# Fitting an antibody to a charged and aromatic surface of YjdB

An arginine, a tryptophan and a phenylalanine lie together on the BIG2 domain of YjdB, an uncharacterized protein from Bacillus subtilis, with lysines and polar loops around them. The chemical problem is to cover the greasy rings without stripping water from nearby charges and leaving them unpaired.

Target sequence: VKNISISPTHVIKIQDYNLPLKVGETYSVKNNSATRYWTDNQKVAEVDQNGLVTAKSKGKATITLFKGTAVFGKVYVTV

Starting antibody Fv: VH: QITLKESGPTLVKPTQTLTLTCTFSGFSLSTAGIGVSWIRQPPGKALEWLALIEFDDDKYNNPSLKSRLTVTKDTSKNQVVLTMTNMDPVDTATYYCARLNQRLTFDYWGQGTLVTVSS VL: DIQMTQSPSSLSTSVGDRVTITCRASQGIYPFLAWYQQKPGKAPKLLIYERSKLQSGVASRFSGSGSGTDFTFTISSLQPEDVATYFCQQLGPNTLTFGQGTKLEIK

The predicted pose of the binder on its target:
Amino acid sequence: VKNISISPTHVIKIQDYNLPLKVGETYSVKNNSATRYWTDNQKVAEVDQNGLVTAKSKGKATITLFKGTAVFGKVYVTV
Amino acid sequence: QITLKESGPTLVKPTQTLTLTCTFSGFSLSTAGIGVSWIRQPPGKALEWLALIEFDDDKYNNPSLKSRLTVTKDTSKNQVVLTMTNMDPVDTATYYCARLNQRLTFDYWGQGTLVTVSS
Amino acid sequence: DIQMTQSPSSLSTSVGDRVTITCRASQGIYPFLAWYQQKPGKAPKLLIYERSKLQSGVASRFSGSGSGTDFTFTISSLQPEDVATYFCQQLGPNTLTFGQGTKLEIK
Repeated sequence: VKNISISPTHVIKIQDYNLPLKVGETYSVKNNSATRYWTDNQKVAEVDQNGLVTAKSKGKATITLFKGTAVFGKVYVTV
Repeated sequence: QITLKESGPTLVKPTQTLTLTCTFSGFSLSTAGIGVSWIRQPPGKALEWLALIEFDDDKYNNPSLKSRLTVTKDTSKNQVVLTMTNMDPVDTATYYCARLNQRLTFDYWGQGTLVTVSS
Repeated sequence: DIQMTQSPSSLSTSVGDRVTITCRASQGIYPFLAWYQQKPGKAPKLLIYERSKLQSGVASRFSGSGSGTDFTFTISSLQPEDVATYFCQQLGPNTLTFGQGTKLEIK
């Protein structure tokens, strides 16, 4: 099986950052270059298709921003 | 209901250019996080990703084939077009178009179209 | 490059048996592994996404698990309609790959 790498041109990667939130608080991680947003822990923090993060419960979650299939940046949420 | 369907020639001669059209319904390629991809499968062999066009018109080609591939879209017609130059018998395969969703997964596929490359 | 090794390449077993298919990546990946079923003459059908999440409308006998570089697809009790080729697909940093497939037959 042949591995295939996908690398977009002109991608401007953001610096990762920490985001403390209180339960029920929202915060936009939207970036106009990002195409998709993903959370590794939707119980703690959800993220929608437009980059809006909603803090749900105490804990930690990492929001990953994508450009195509490439990681564009990460946001480390603590609730 | 989401559907995709591939159309184009089923037989091409070596050196010719293949043009395939993916016509889809039930979603828009202007929706954030949505893309359409071309994937082929030679008879009895593994799937090979060819190209991806995203909602924001970003385009990605399989690097081993990139000089041969062009992908474009017409969002108003719900169509994506693949052009592949200099066809060879080894390119004989079933060609699929598939939707790449916001979860980075191919959740809907067309039925596929077999393209045979021979003299 | 991330290499995907799917095993076994083929499998013949009996109705009712537990079936296990694995995918191994040559290096760590995101948990974006998906499993597809492809019946002869048909397009692939998504069964499992994000390692272990069952796609809507898919029978509960199908499941997925794993982490890091090792991922497992399981059919808890094989049914006649499960004759197909199964393959994994993953997205890692800057990569998109399909496994080579496991052809599943009965008997």

All structures and outcomes here are computed predictions, and none has been checked by experiment. Numbering runs sequentially along each chain rather than following an antibody scheme. Antibody residues are marked heavy or light, and unmarked residues belong to the target. Each round starts from the best design so far and is compared with it, and only improvements are kept.

## Round 1: heavy Q102Y and R103L, light F32Y and K53H

Light F32 rests against the target's W38 and F66. Heavy Q102 grazes R36 and Q49, heavy R103 grazes W38, and light K53 just reaches Q42. With these mutations, the modelled complex appears less stable. No reliable pose emerges to explain why.

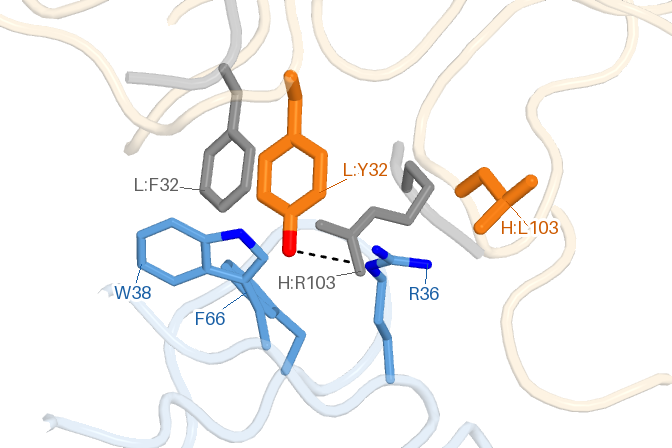
Light F32Y and heavy R103L, with old side chains in gray, new ones in orange, and target R36, W38 and F66 in blue. These views use one predicted model apiece and draw its polar contacts as dashes; the text follows the consensus of the predictions, so the two can differ.

## Round 2: heavy L100Y

Heavy L100, in CDR-H3, lies against R36. The change to tyrosine seems to do nothing for predicted binding. The ring keeps R36 and reaches T69, but the antibody shifts and light Y30 leaves V71, so gains and losses may cancel.

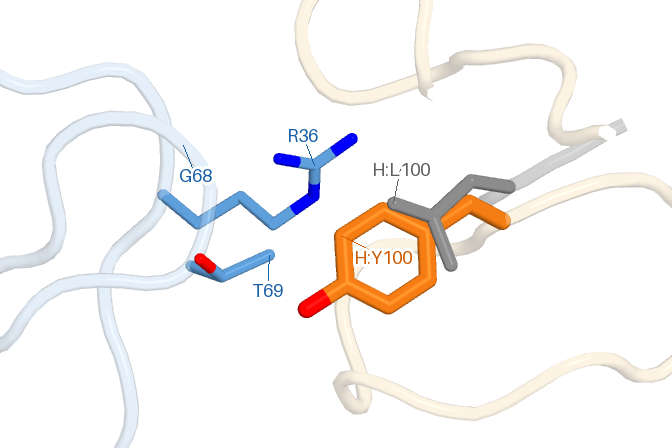
Heavy L100Y with target R36, G68 and T69.

## Round 3: heavy E54Y and L104Q, light F32L and N94M

Heavy E54 forms a salt bridge with R36, heavy L104 touches R36 and F66, and light F32 covers W38 and F66. Light N94 skims I4 through S7, T69 and A70. Predicted binding falls sharply, and the pose is uncertain. Removing the arginine's charge partner is one plausible cause.

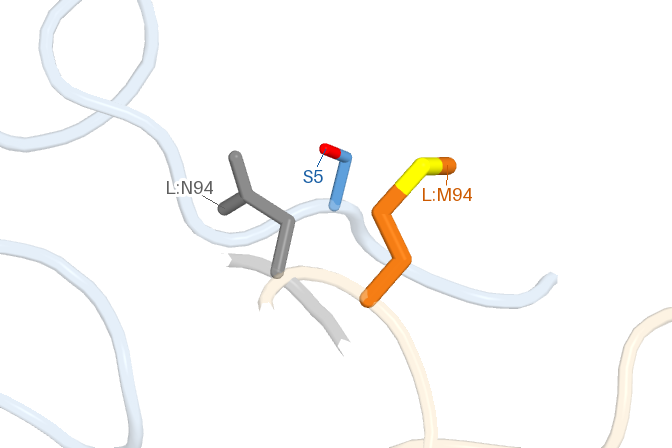
Light N94M near target S5, with the old binder laid onto the new pose.

## Round 4: light Y30M

Light Y30, in CDR-L1, leans on F66 and V71. Carrying methionine, the modelled complex appears about as stable as before. Both contacts survive, and a shifted pose lets light N94 hydrogen-bond to the backbone of P8 and T9. This packing apparently needs no ring.

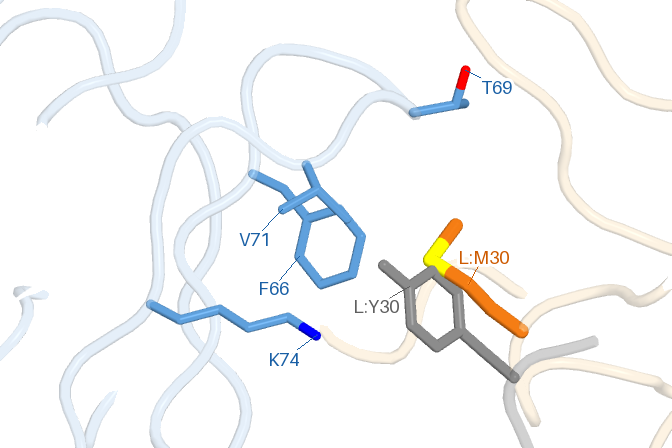
Light Y30M with target F66, V71 and K74.

## Round 5: heavy L104F

Heavy L104, in CDR-H3, sits against R36 and F66. The change to phenylalanine is predicted to help, and it is kept. The partners stay the same, so the gain probably comes from fit: a flat ring can suit both an arginine's planar charged group and another aromatic ring.

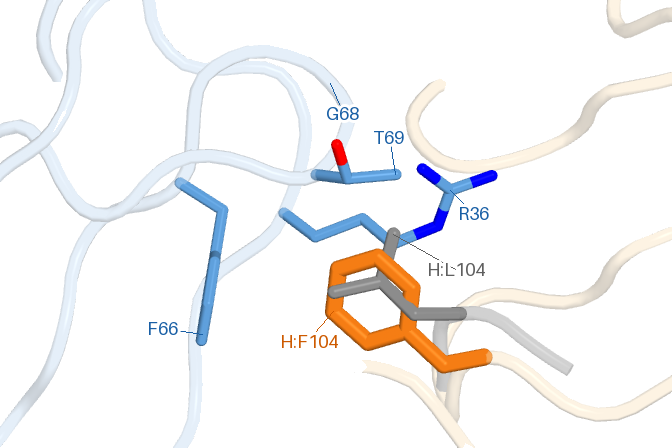
Heavy L104F with target R36, F66 and T69.

## Round 6: light Y30E and L96I

Light Y30 contacts F66 and V71, while light L96, in CDR-L3, has no steady target partner. Computed binding drops steeply. Without a dependable pose or either mutation tried alone, the cause stays open.

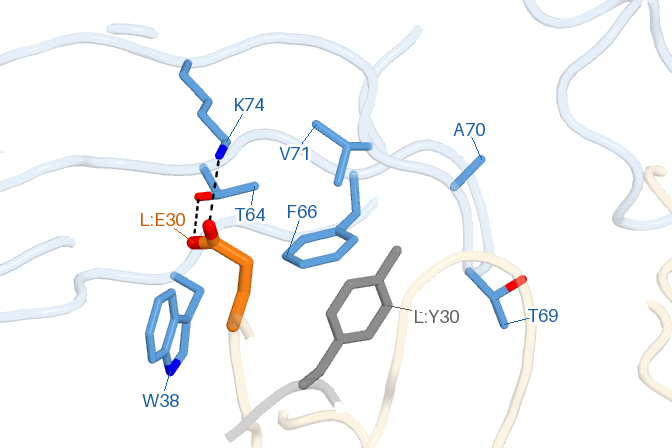
Light Y30E with target F66, V71 and K74.

## Round 7: heavy Q102Y, light Y30E, F32L and R51V

Heavy Q102 now rests on Q49, light Y30 on F66 and V71, and light F32 on W38 and F66. Light R51 makes no lasting contact. With all four mutations, the modelled complex appears more stable and becomes the best design so far.

Light E30 forms a salt bridge with K74, heavy Y102 and light L32 keep their predecessors' partners, and light V51 stays out of contact. Light CDR-L3 gains backbone hydrogen bonds to T69, while heavy D56 loses its bridge to K67. The new charge pair and loop contacts may both contribute, but no single mutation can be credited. Light Y30E and F32L each appeared in a losing set, so a group's result says little about one member.

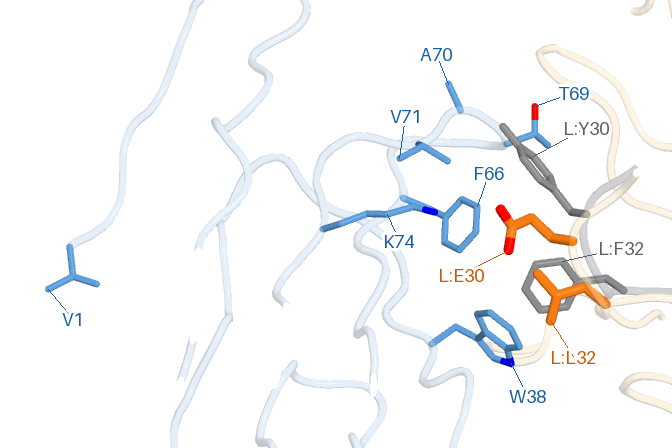
Light Y30E and F32L with target W38, F66, V71 and K74.

## Round 8: heavy F55Y, light L91P

Heavy F55, in CDR-H2, touches T35, and light L91 touches T69. Predicted binding stays level. The tyrosine keeps T35, but the proline hardly reaches T69, and light N94 and T95 lose their backbone bonds to it. New heavy-chain contacts with N3 and I6 may compensate.

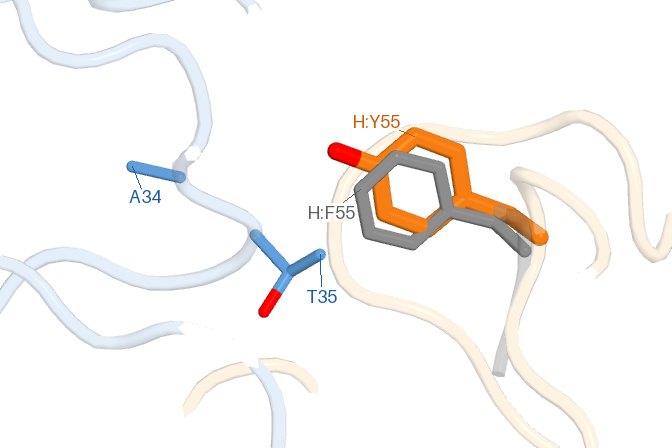
Heavy F55Y with target A34 and T35.

## Round 9: heavy A32Y, F55W, Y102F and F104M

Heavy A32 brushes Q49 and N50, heavy F55 meets T35, heavy Y102 meets Q49, and heavy F104 spans R36, F66 and T69. The mutated complex is predicted to be far less stable.

Heavy Y32 gains a backbone hydrogen bond to Q49, and heavy F102 touches D48 and Q49. However, the tryptophan only grazes T35, the methionine misses T69, and light CDR-L3 loses backbone bonds to T69. These losses perhaps outweigh the gains.

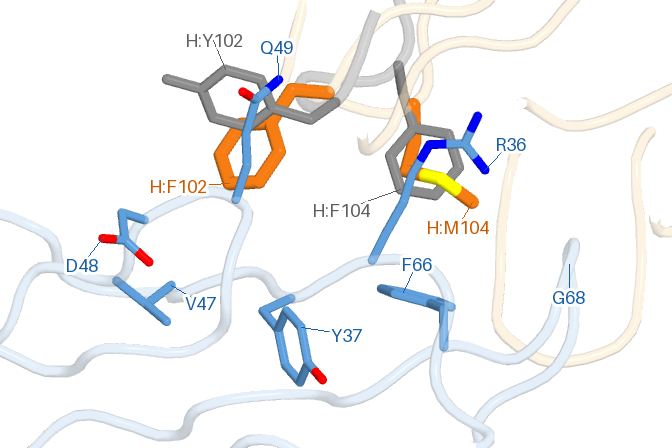
Heavy F104M and Y102F with target R36, D48, Q49 and F66.

## Round 10: heavy F55Y

Heavy F55 lies against T35. Adding a hydroxyl seems to leave predicted binding unchanged. The ring still covers T35 and, despite some extra packing elsewhere, the hydroxyl appears to offer little here.

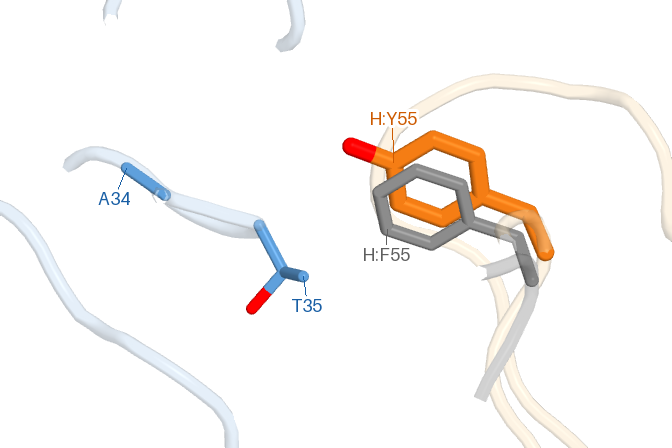
Heavy F55Y beside target A34 and T35.

## Round 11: heavy F55Y, light P31N

Heavy F55 contacts T35, and light P31 sits on W38. Computed binding is flat. The tyrosine holds T35, the asparagine largely lets go of W38, and light CDR-L3 loses bonds to T69. Fresh heavy-chain packing against I4 and I6 may offset this.

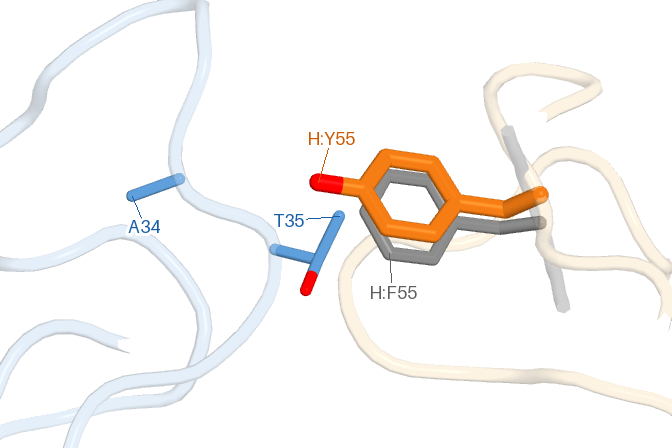
Heavy F55Y near target A34 and T35.

## Round 12: heavy A32Y, light T95S

Heavy A32, in CDR-H1, skims Q49 and N50, while the backbone of light T95 hydrogen-bonds to T69. Carrying both mutations, the modelled complex appears less stable. Heavy Y32 bonds to Q49 through its backbone, but light S95, G92 and N94 all lose their bonds to T69. Threonine's branched side chain may help shape that loop, though either mutation could be responsible.

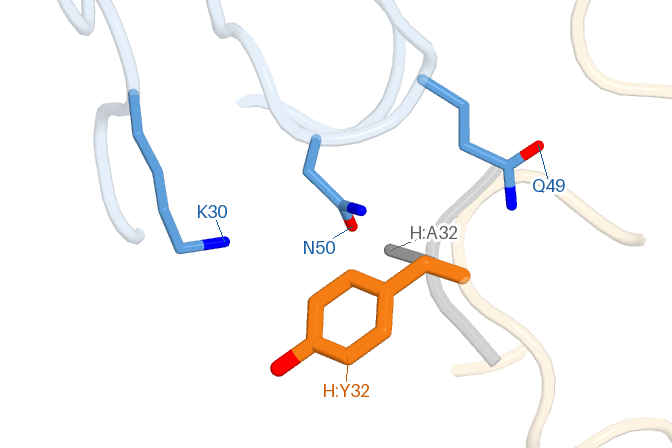
Heavy A32Y with target K30, Q49 and N50.

## Round 13: heavy Y102N, light L91Y, P93N and T95N

Heavy Y102 rests on Q49. The others converge on T69: light L91 presses against it, light P93 grazes it, and light T95 bonds to it. These changes are predicted to hurt badly. No trustworthy pose results, though rewriting so much of CDR-L3 could disturb its shape.

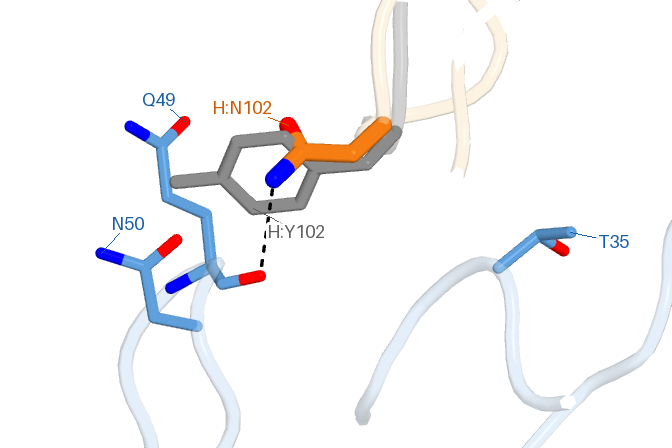
Heavy Y102N near target T35, Q49 and N50, with the old binder laid onto the new pose.

## Round 14: heavy F104D, light L96V

Heavy F104 covers R36, F66 and T69, and light L96 also touches T69. Predicted binding plunges, leaving no clear pose. Aspartate might seem a natural partner for R36, but it would probably sacrifice packing and bury a charge beside F66. The valine's share is unknown.

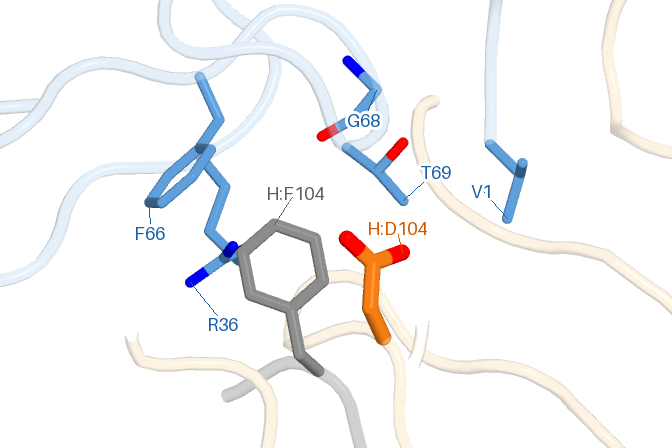
Heavy F104D with target R36, F66 and T69.

## Round 15: heavy Y102Q, light E30D

Heavy Y102 lies on Q49, and light E30 pairs with K74. With these smaller residues, the modelled complex appears less stable. The glutamine only brushes R36 and Q49, and the aspartate trades K74 for W38. Its charge is unchanged, so reach may matter, though the lost ring could also explain the decline.

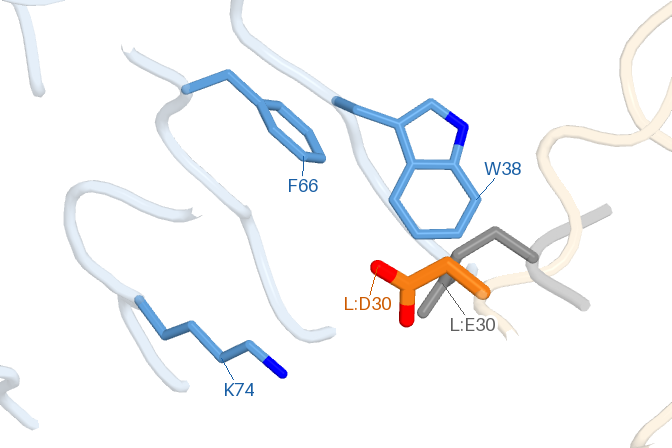
Light E30D with target W38, F66 and K74.

## Round 16: heavy F55Y and D56N

In CDR-H2, heavy F55 rests on T35, while heavy D56 now only skims T35 and K67. The pair is predicted to help, and both mutations are carried forward.

The tyrosine keeps T35 and adds a hydrogen bond to the backbone of A34. The asparagine lightly touches N32 and T35, and light N94 loses its bond to T69. Since heavy F55Y alone was neutral, the gain seems to require heavy D56N. Removing a poorly paired charge may let the loop settle where the hydroxyl finds a partner.

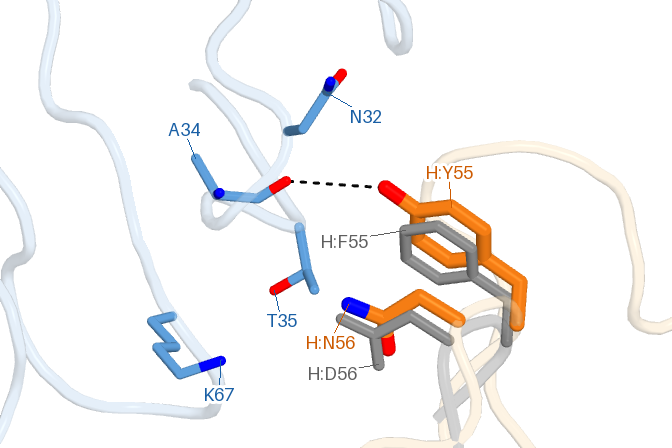
Heavy F55Y and D56N with target N32, A34, T35 and K67.

## Round 17: heavy A32Y, N56D, Y60R and F104M

Heavy A32 now bonds through its backbone to Q49, and heavy N56 grazes N32 and T35. Heavy Y60 hydrogen-bonds to the G68 backbone, and heavy F104 covers R36 and F66. Computed binding is far lower, and the pose is too uncertain to show why.

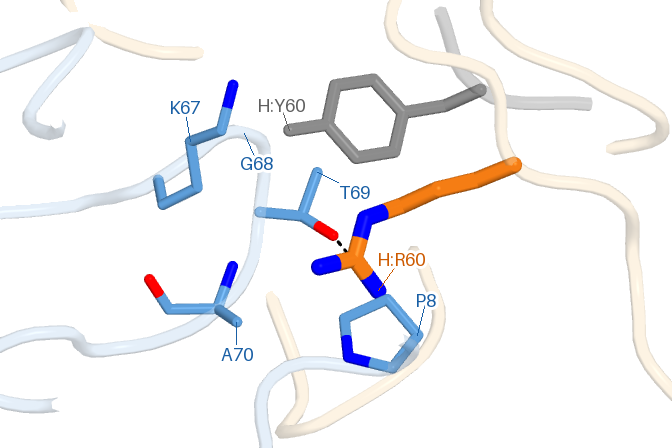
Heavy Y60R with target K67, G68 and T69.

## Round 18: heavy G35D, Y60F and Y102Q, light T95L

Heavy G35 just reaches R36, heavy Y60 bonds to G68, heavy Y102 touches Q49, and light T95 bonds to T69. Carrying this set, the modelled complex appears less stable.

In a shifted pose, heavy D35 forms a salt bridge with R36 while heavy E54 loses its own. Heavy F60 moves onto S7, P8 and T69 without the G68 bond, and the other two new residues make only faint contact. The added acid seems merely to replace an existing bridge.

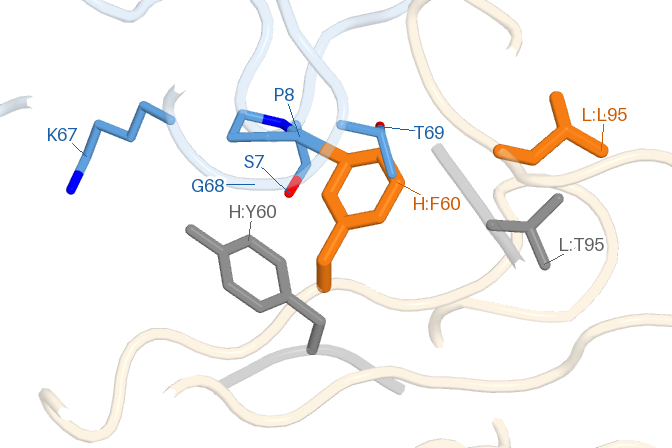
Heavy Y60F and light T95L with target S7, P8, G68 and T69.

## Round 19: heavy Y102Q, R103L and F104M, light L32F

Heavy Y102 meets Q49, heavy R103 has no steady partner, heavy F104 covers R36 and F66, and light L32 covers W38 and F66. The changes seem to hurt predicted binding. Heavy M104 and light F32 keep those partners and heavy L103 still has none, but the pose shifts. The glutamine's weak hold on Q49 and a lost hydrogen bond between light K53 and Q42 may contribute.

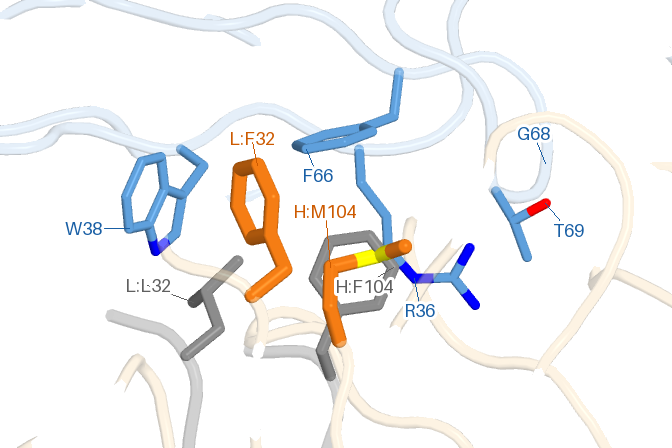
Heavy F104M and light L32F with target R36, W38 and F66.

## The resulting design

The best design overall comes from round 16: VH: QITLKESGPTLVKPTQTLTLTCTFSGFSLSTAGIGVSWIRQPPGKALEWLALIEYNDDKYNNPSLKSRLTVTKDTSKNQVVLTMTNMDPVDTATYYCARLNYRFTFDYWGQGTLVTVSS VL: DIQMTQSPSSLSTSVGDRVTITCRASQGIEPLLAWYQQKPGKAPKLLIYEVSKLQSGVASRFSGSGSGTDFTFTISSLQPEDVATYFCQQLGPNTLTFGQGTKLEIK

It carries heavy F55Y, D56N, Q102Y and L104F with light Y30E, F32L and R51V. It is predicted to bind far better than the starting antibody, with a confidently modelled interface.

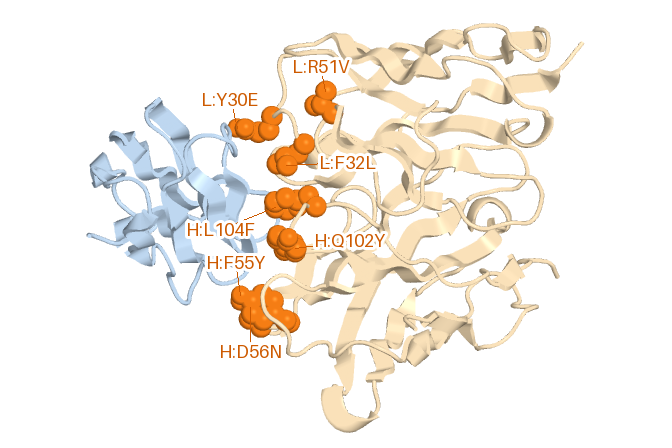
The whole final complex, with the target pale blue, the binder pale orange, and side chains that differ from the start as orange spheres.

## What this target wants

The predictions favor surrounding R36 with an acid at heavy 54, backbone hydrogen bonds from heavy G33, L100 and N101, and an aromatic ring at heavy 104 that also covers F66. Heavy L104F is the only mutation that helps when tried alone. Nearby, nonpolar light P31, L32 and L91 cover the W38 and F66 patch.

Around the rim, the models favor tyrosine at heavy 102 against Q49, and tyrosines at heavy 55 and 60 bonding to the backbone of A34 and G68, with neutral asparagine at heavy 56. Heavy D58 pairs with K67, light K53 bonds to Q42, and the backbone of light T95 holds T69. Glutamate at light 30 can reach K74, although that bridge is not among the final model's steady contacts.

The predictions argue against giving up the ring at heavy 102 or 104, replacing light T95, and removing or competing with heavy E54. These warnings all come from combined mutations, so they are tendencies rather than isolated effects.